# Varying an antibody against ribosomal protein bL17c

The starting design was an antibody Fv modelled against helices and adjoining loops and strands of the large ribosomal subunit protein bL17c.

Target: MIDNGGRFFAMKHGRKIHRLSRPADQRRALLRGLTTQLLKHGRIKTTRAKASAMRKYVDKMITLAKEGSLHKRRQALGFIYEKQIVHALFAEVPERYGDRNGGYTRIIRTLPRRGDNAPMAYIELV

Starting design: VH: QVQLVQSGAEVKKPGASVKVSCKASGYTFTDYGINWVRQAPRQGLEWMGMINPDSGSTRYAQKFKDRVTMTRDTSTSTVYMELSSLRSEDTAVYYCARPGGTSVQDTYLAYWGQGTLVTVSS VL: DIVMTQTPLSLSVTPGQPASISCRSSESDVDEDPSLFAYWYLHKPGQPPQLLIYLLSNRASGVPDRFSGSGSGTDFTLKISRVEAEDVGVYYCMQKRKYLATFGGGTKVEIK

Co-folded model of the target and the binder:
Amino acid sequence: MIDNGGRFFAMKHGRKIHRLSRPADQRRALLRGLTTQLLKHGRIKTTRAKASAMRKYVDKMITLAKEGSLHKRRQALGFIYEKQIVHALFAEVPERYGDRNGGYTRIIRTLPRRGDNAPMAYIELV
Amino acid sequence: QVQLVQSGAEVKKPGASVKVSCKASGYTFTDYGINWVRQAPRQGLEWMGMINPDSGSTRYAQKFKDRVTMTRDTSTSTVYMELSSLRSEDTAVYYCARPGGTSVQDTYLAYWGQGTLVTVSS
Amino acid sequence: DIVMTQTPLSLSVTPGQPASISCRSSESDVDEDPSLFAYWYLHKPGQPPQLLIYLLSNRASGVPDRFSGSGSGTDFTLKISRVEAEDVGVYYCMQKRKYLATFGGGTKVEIK
């Protein structure tokens, strides 16, 4: 067996962490939906993989609202499905998170899902 | 299980100040803003302002801006509202209240303290 | 600041009859429907205000289905399909936008 830099060729080719077993366009739609639901409800229950994957998008939406410009609002409108959630976000975030730099969500592990034993968690706004 | 417990009734003379406390329990104190609302006799509810207990940042209604100060002590999970230069029309029941949840739409006041009667008599 | 105009100021209702209370916000934002942030409270003497309706039309936990909220734009309405003796008190609309909350002037509901 020839050592080719310590790497297995096929294993590098096909692997992406947190793909959620979906093509990229379906994964984006899922993450948009999860982000919208978290902002709308403040706390949602989902798999740990989905909670981890959505966290960066929630942080980005909150960061846009902290800046508060019309351009940033339009970016948020392009991601969040419900227009009223965007308007509420831009109204509330500067006061709520103005003094915080990151860490806008908390993940709390729960019991695995019955049936397939999937790791589950709540994700909630801080 | 969420509770907001306020300090007891107070009687003050015009020109004095009053400081009402609101002790929170049953939840993570720093996660929710605390709002103050009052009701004078034969008058409606009147929002006075709010404090973010995490940062200490405050917002005051214009009517009270020059006379109200809101503070908090995170070690005791307590918010304070101080109203200075009291007048007889400041006689009212003062309530602290917090939102129902942390969603961006949870701007309503769902949990209320029991109220504190402040009487300003000449 | 937003001004919330509430009508009527008082309402005497025969038990079992419907009641309707109106509220109007002074501010309109073309990017937001102000009615989406409308709330209704009942304040009974000696008790803290009780939330009835949140986000225009959602009943709070434990609130009977005879209470309903509706509206659009700057106008909101609370309806009680059949007024009962326990419904006596002062009703307030409230709107919270841009870090500020504003209550309407109140509507006193009494039983005739």

Antibody residues carry H: (heavy) or L: (light) and are numbered sequentially along each chain; target residues have no prefix. CDR-H3 lay against Leu39 to Gly42 and the helix bearing Ile85, Ala88 and Leu89. CDR-H1 reached Arg106, CDR-H2 met Glu95, Asp99 and Arg100, and CDR-L3 touched Pro94 and Glu95.

All structures, and all judgements of how a change affected binding, were computed rather than measured. Each candidate was compared with the parent sequence, the best design up to that point.

## 1. Both CDR3 loops

The first candidate changed H:threonine 107 to asparagine, L:arginine 97 to leucine, L:lysine 98 to glycine and L:alanine 101 to serine. Only the threonine had a steady contact, with Glu92. The candidate ranked lower and gave no reliable pose to explain why.

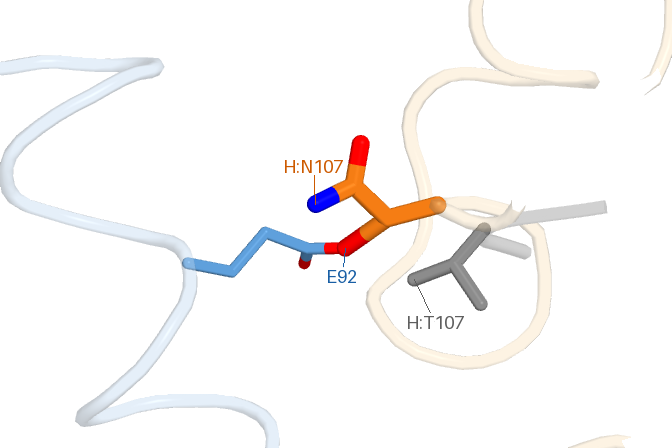
H:threonine 107 to asparagine beside Glu92, with the old side chain gray, the new one orange and the target blue. Here and below, any dashes link polar atoms that lie close in one sampled model; some don't hold up in repeat predictions, and the text doesn't count them.

## 2. H:Asp31 and H:Val104

Changing H:aspartate 31 to glycine and H:valine 104 to aspartate replaced Arg106's salt-bridge partner and a side chain nestled against Leu39, Ala88 and Leu89. The pair ranked lower. Its placement was uncertain, but losing a charge pair and putting a carboxylate in a hydrophobic patch could both have been costly.

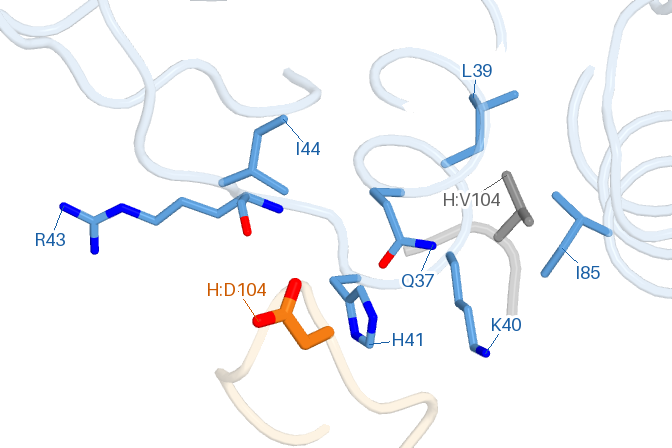
H:valine 104 to aspartate, overlaid on the parent's pose near Leu39, Lys40 and Ile85.

## 3. H:Gly33

Next came H:glycine 33 to phenylalanine, at a position with no steady target contact. This ranked higher and became the parent sequence. The ring rested against Glu95 and Arg96, probably filling space beside their aliphatic stems, and H:Thr102 gained contact with Leu125.

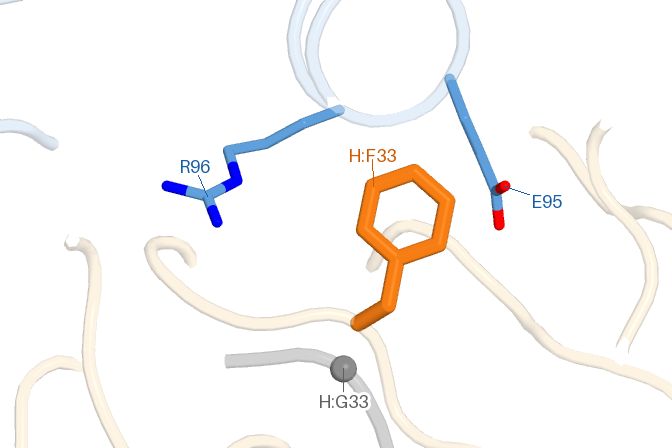
H:glycine 33 to phenylalanine beside Glu95 and Arg96.

## 4. H:Thr102

This candidate changed H:threonine 102 to glutamate. The threonine had hydrogen-bonded to the backbones of Gly42 and Leu125. Glutamate ranked far lower. No dependable pose emerged, but a longer, charged side chain unable to donate hydrogen bonds probably suited this site poorly.

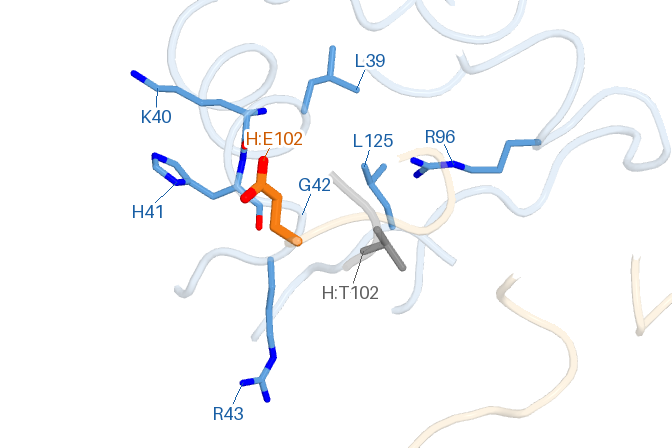
H:threonine 102 to glutamate, overlaid on the parent's pose near Gly42, Arg96 and Leu125.

## 5. All three heavy-chain loops

Four changes came together: H:threonine 28 to isoleucine, H:serine 57 to arginine, H:serine 103 to leucine and H:valine 104 to leucine. H:Thr28 had no steady partner, H:Ser57 bonded to Asp99, and H:Ser103 and H:Val104 held the backbone of Lys40 and Leu39, respectively.

The combination ranked lower. In a shifted pose, H:Ile28 grazed Arg106, H:Arg57 paired with Glu95, and both leucines lay against Glu92 and nearby residues. Their positions lost the hydrogen bonds to the target backbone, suggesting that extra bulk had displaced the loop.

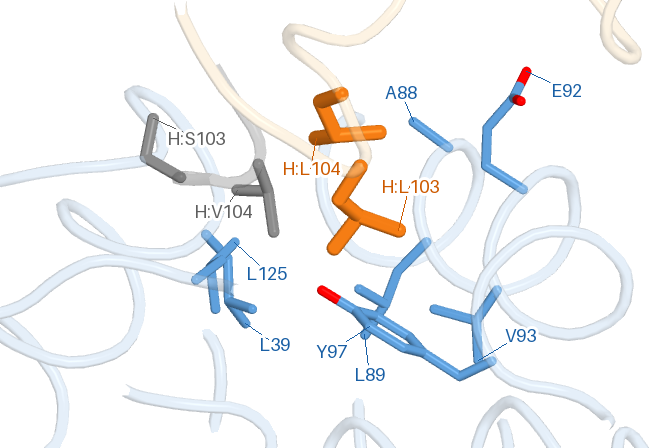
H:serine 103 and H:valine 104 to leucine near Leu39, Ala88 and Glu92, with the parent overlaid on the new pose.

## 6. H:Asp31 and H:Val104

The Arg106 salt bridge and the Leu39 patch were varied again, through H:aspartate 31 to phenylalanine and H:valine 104 to phenylalanine. The candidate ranked far lower and could not be placed reliably. The lost charge, an oversized ring, or both may have been responsible.

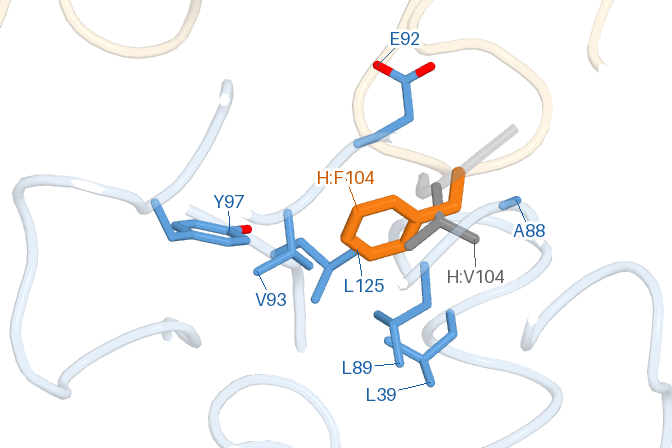
H:valine 104 to phenylalanine near Leu39, Ala88 and Leu89.

## 7. H:Thr28 and H:Ser57

H:threonine 28 to isoleucine and H:serine 57 to arginine returned on their own; of the old residues, only the serine had a steady partner, Asp99. The pair ranked far higher and was carried forward.

H:Arg57 formed a salt bridge with Asp99, H:Arg59 gained one with Glu95, and H:Ile28 only brushed Arg106. Charge matching along this acidic stretch was the likeliest benefit, although neither change was tested alone. The contrast implicated the leucine pair in candidate 5.

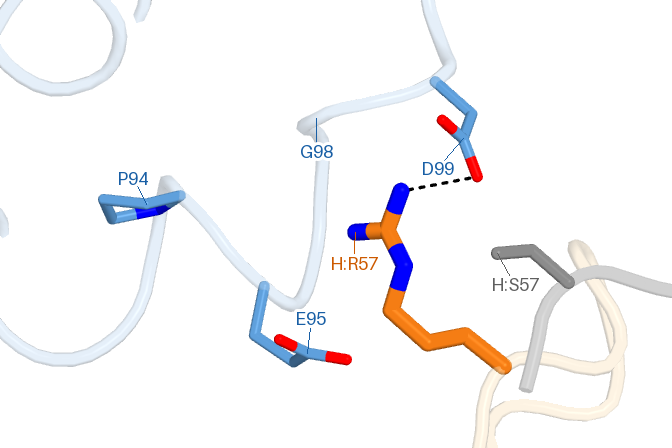
H:serine 57 to arginine near Glu95 and Asp99.

## 8. H:Ser103 and H:Val104

H:serine 103 to glycine and H:valine 104 to alanine shortened residues that had touched Leu39 to His41, Ala88 and Leu89. This ranked far lower. The pose shifted: glycine lost the hydrogen bond to Lys40, while alanine kept its backbone bond to Leu39 but left Ala88 and Leu89. The smaller residues apparently could not seat the loop as before.

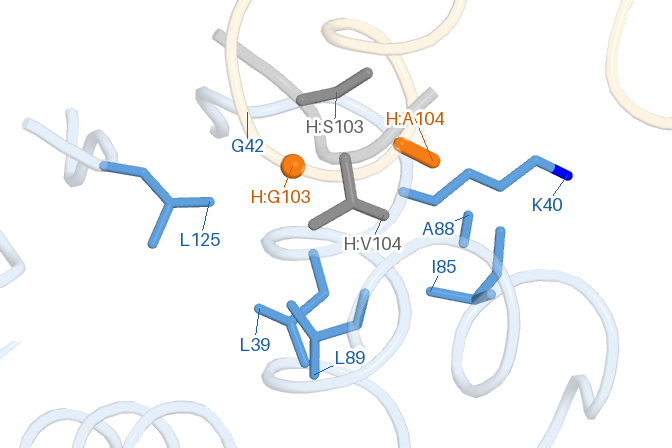
H:serine 103 to glycine and H:valine 104 to alanine near Leu39, Lys40 and Leu89.

## 9. CDR-H2, CDR-H3 and CDR-L1

This candidate combined H:aspartate 54 to glutamate, H:glutamine 105 to leucine, L:leucine 36 to glutamate and L:phenylalanine 37 to arginine. The first three had contacted Arg100, Ile85 and His87, respectively; the phenylalanine had no steady partner. It ranked higher and became the parent sequence.

H:Glu54 kept the Arg100 salt bridge, H:Leu105 lay against Ile85, and L:Glu36 made no lasting contact. L:Arg37 touched Ala91 and paired with Glu92. The new salt bridge and a more hydrophobic neighbour for Ile85 may both have helped.

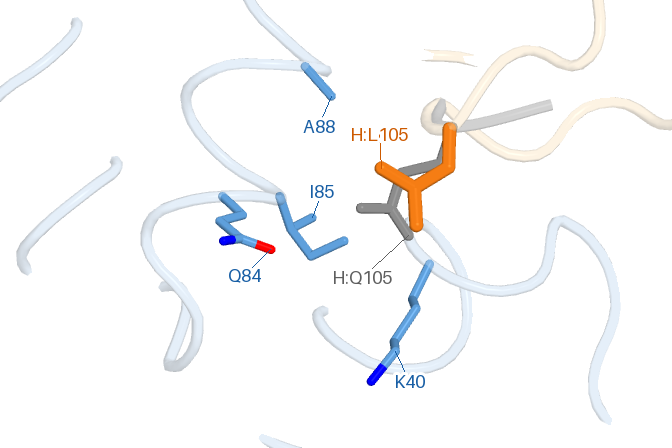
H:glutamine 105 to leucine near Lys40, Ile85 and Ala88.

## 10. H:Phe33 and H:Ser103

H:phenylalanine 33 to tryptophan enlarged the ring against Glu95 and Arg96, while H:serine 103 to alanine removed the hydroxyl bonded to the Lys40 backbone. Together they ranked far lower. Tryptophan touched only Glu95 and alanine only His41, so losses at either position could have explained the drop.

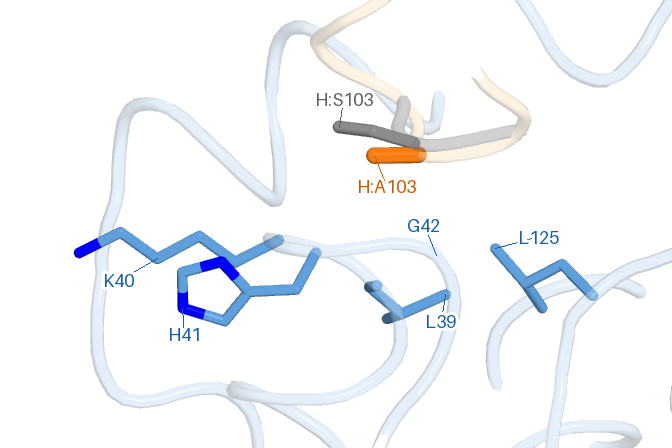
H:serine 103 to alanine beside Lys40 and His41.

## 11. H:Leu105 and L:Lys96

The changes were H:leucine 105 to phenylalanine, at the Ile85 contact, and L:lysine 96 to aspartate, at a salt bridge with Glu92. The result ranked far lower, with no trustworthy pose. Repulsion from Glu92 was a plausible cause, as was crowding by the ring.

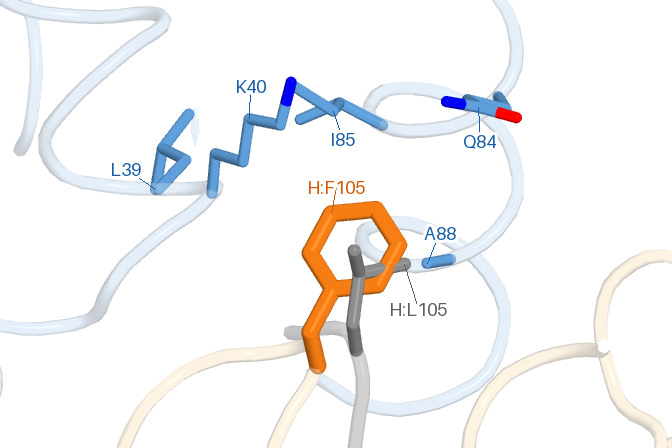
H:leucine 105 to phenylalanine near Gln84, Ile85 and Ala88.

## 12. Four heavy-chain positions

This candidate changed H:aspartate 31 to isoleucine, H:asparagine 52 to isoleucine, H:arginine 57 to asparagine and H:valine 104 to tryptophan. The aspartate had engaged Arg106, the asparagine and arginine Asp99, and the valine the Leu39 patch. It ranked far lower. Its pose was unresolved, leaving lost polar contacts and tryptophan's bulk as possible causes.

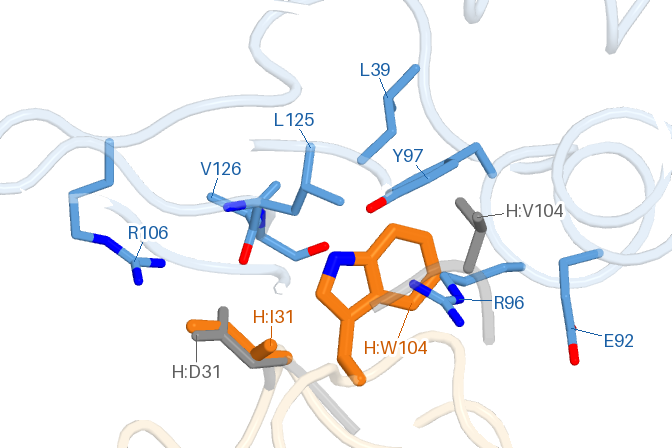
H:valine 104 to tryptophan and H:aspartate 31 to isoleucine, overlaid on the parent's pose near Leu39, Arg106 and Val126.

## 13. H:Asn52 and H:Val104

H:asparagine 52 to lysine replaced a hydrogen-bond partner of Asp99, and H:valine 104 to isoleucine added one carbon at the Leu39 patch. The candidate ranked lower. Lysine bonded to the Arg96 backbone instead, while isoleucine kept most of valine's contacts, exchanging Ile85 for Leu125. These contacts did not clearly explain the result.

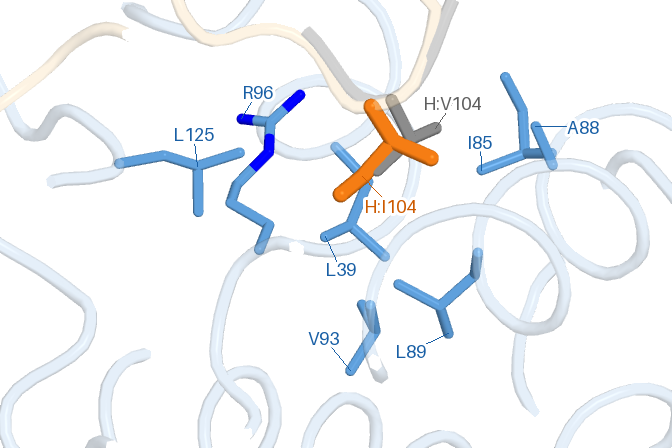
H:valine 104 to isoleucine among Leu39, Ile85, Leu89 and Leu125.

## 14. H:Thr102

H:threonine 102 to leucine put a hydrocarbon where a hydroxyl had bonded to the Gly42 and Leu125 backbones. This single change ranked far lower. Leucine still touched both residues but made neither bond. Together with candidate 4, this suggested that the site favored a compact hydroxyl-bearing side chain.

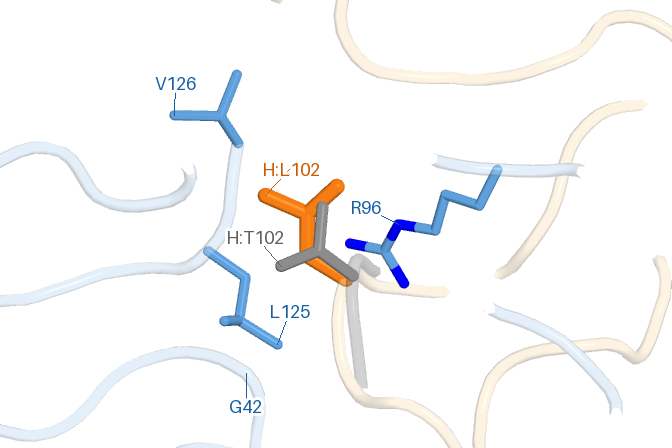
H:threonine 102 to leucine near Gly42, Arg96 and Leu125.

## 15. H:Ser103

H:serine 103 to tryptophan replaced the residue bonded to the Lys40 backbone and resting on His41. Tryptophan ranked far lower and yielded no reliable pose. The indole was probably too large for the space serine had occupied.

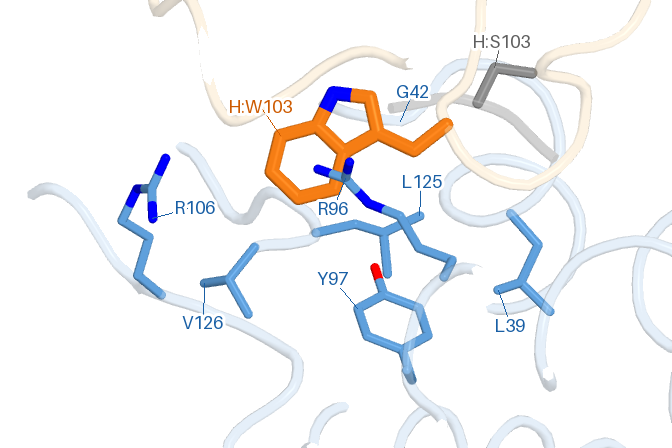
H:serine 103 to tryptophan near Leu39, Gly42, Arg96 and Leu125.

## The resulting design and the target's preferences

Candidate 9 was the best overall and ranked far higher than the start. It carried H:Ile28, H:Phe33, H:Glu54, H:Arg57, H:Leu105, L:Glu36 and L:Arg37.

Final design: VH: QVQLVQSGAEVKKPGASVKVSCKASGYIFTDYFINWVRQAPRQGLEWMGMINPESGRTRYAQKFKDRVTMTRDTSTSTVYMELSSLRSEDTAVYYCARPGGTSVLDTYLAYWGQGTLVTVSS VL: DIVMTQTPLSLSVTPGQPASISCRSSESDVDEDPSERAYWYLHKPGQPPQLLIYLLSNRASGVPDRFSGSGSGTDFTLKISRVEAEDVGVYYCMQKRKYLATFGGGTKVEIK

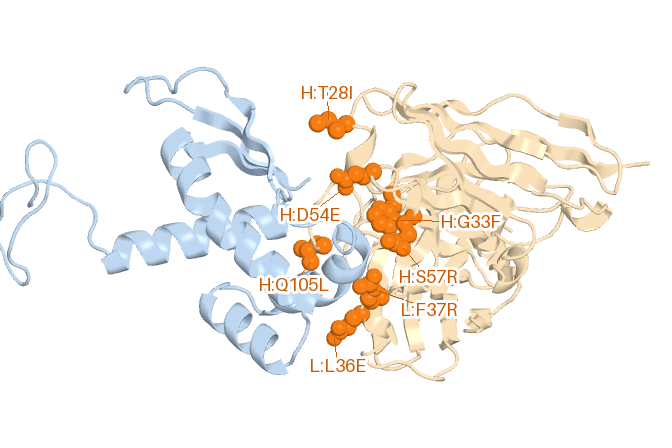
The final complex, with the target pale blue, the antibody pale orange and side chains differing from the start as orange spheres.

The predictions favored a closely fitted CDR-H3: small hydroxyl side chains at H:102 and H:103 to bond with the target backbone, valine at H:104 against Leu39, Ile85, Ala88 and Leu89, and possibly leucine at H:105. Every candidate replacing H:Val104 ranked lower, although each also carried other changes.

Around that core, they favored phenylalanine at H:33 against Glu95 and Arg96, along with complementary charges: acids at H:31 and H:54 for Arg106 and Arg100, arginine at H:57 for Asp99, and basic residues at L:37 and L:96 for Glu92. These charge preferences rested on grouped changes. The predictions argued against removing the hydroxyls at H:102 and H:103, enlarging or shrinking the loop tip, and placing an acid at L:96 opposite Glu92.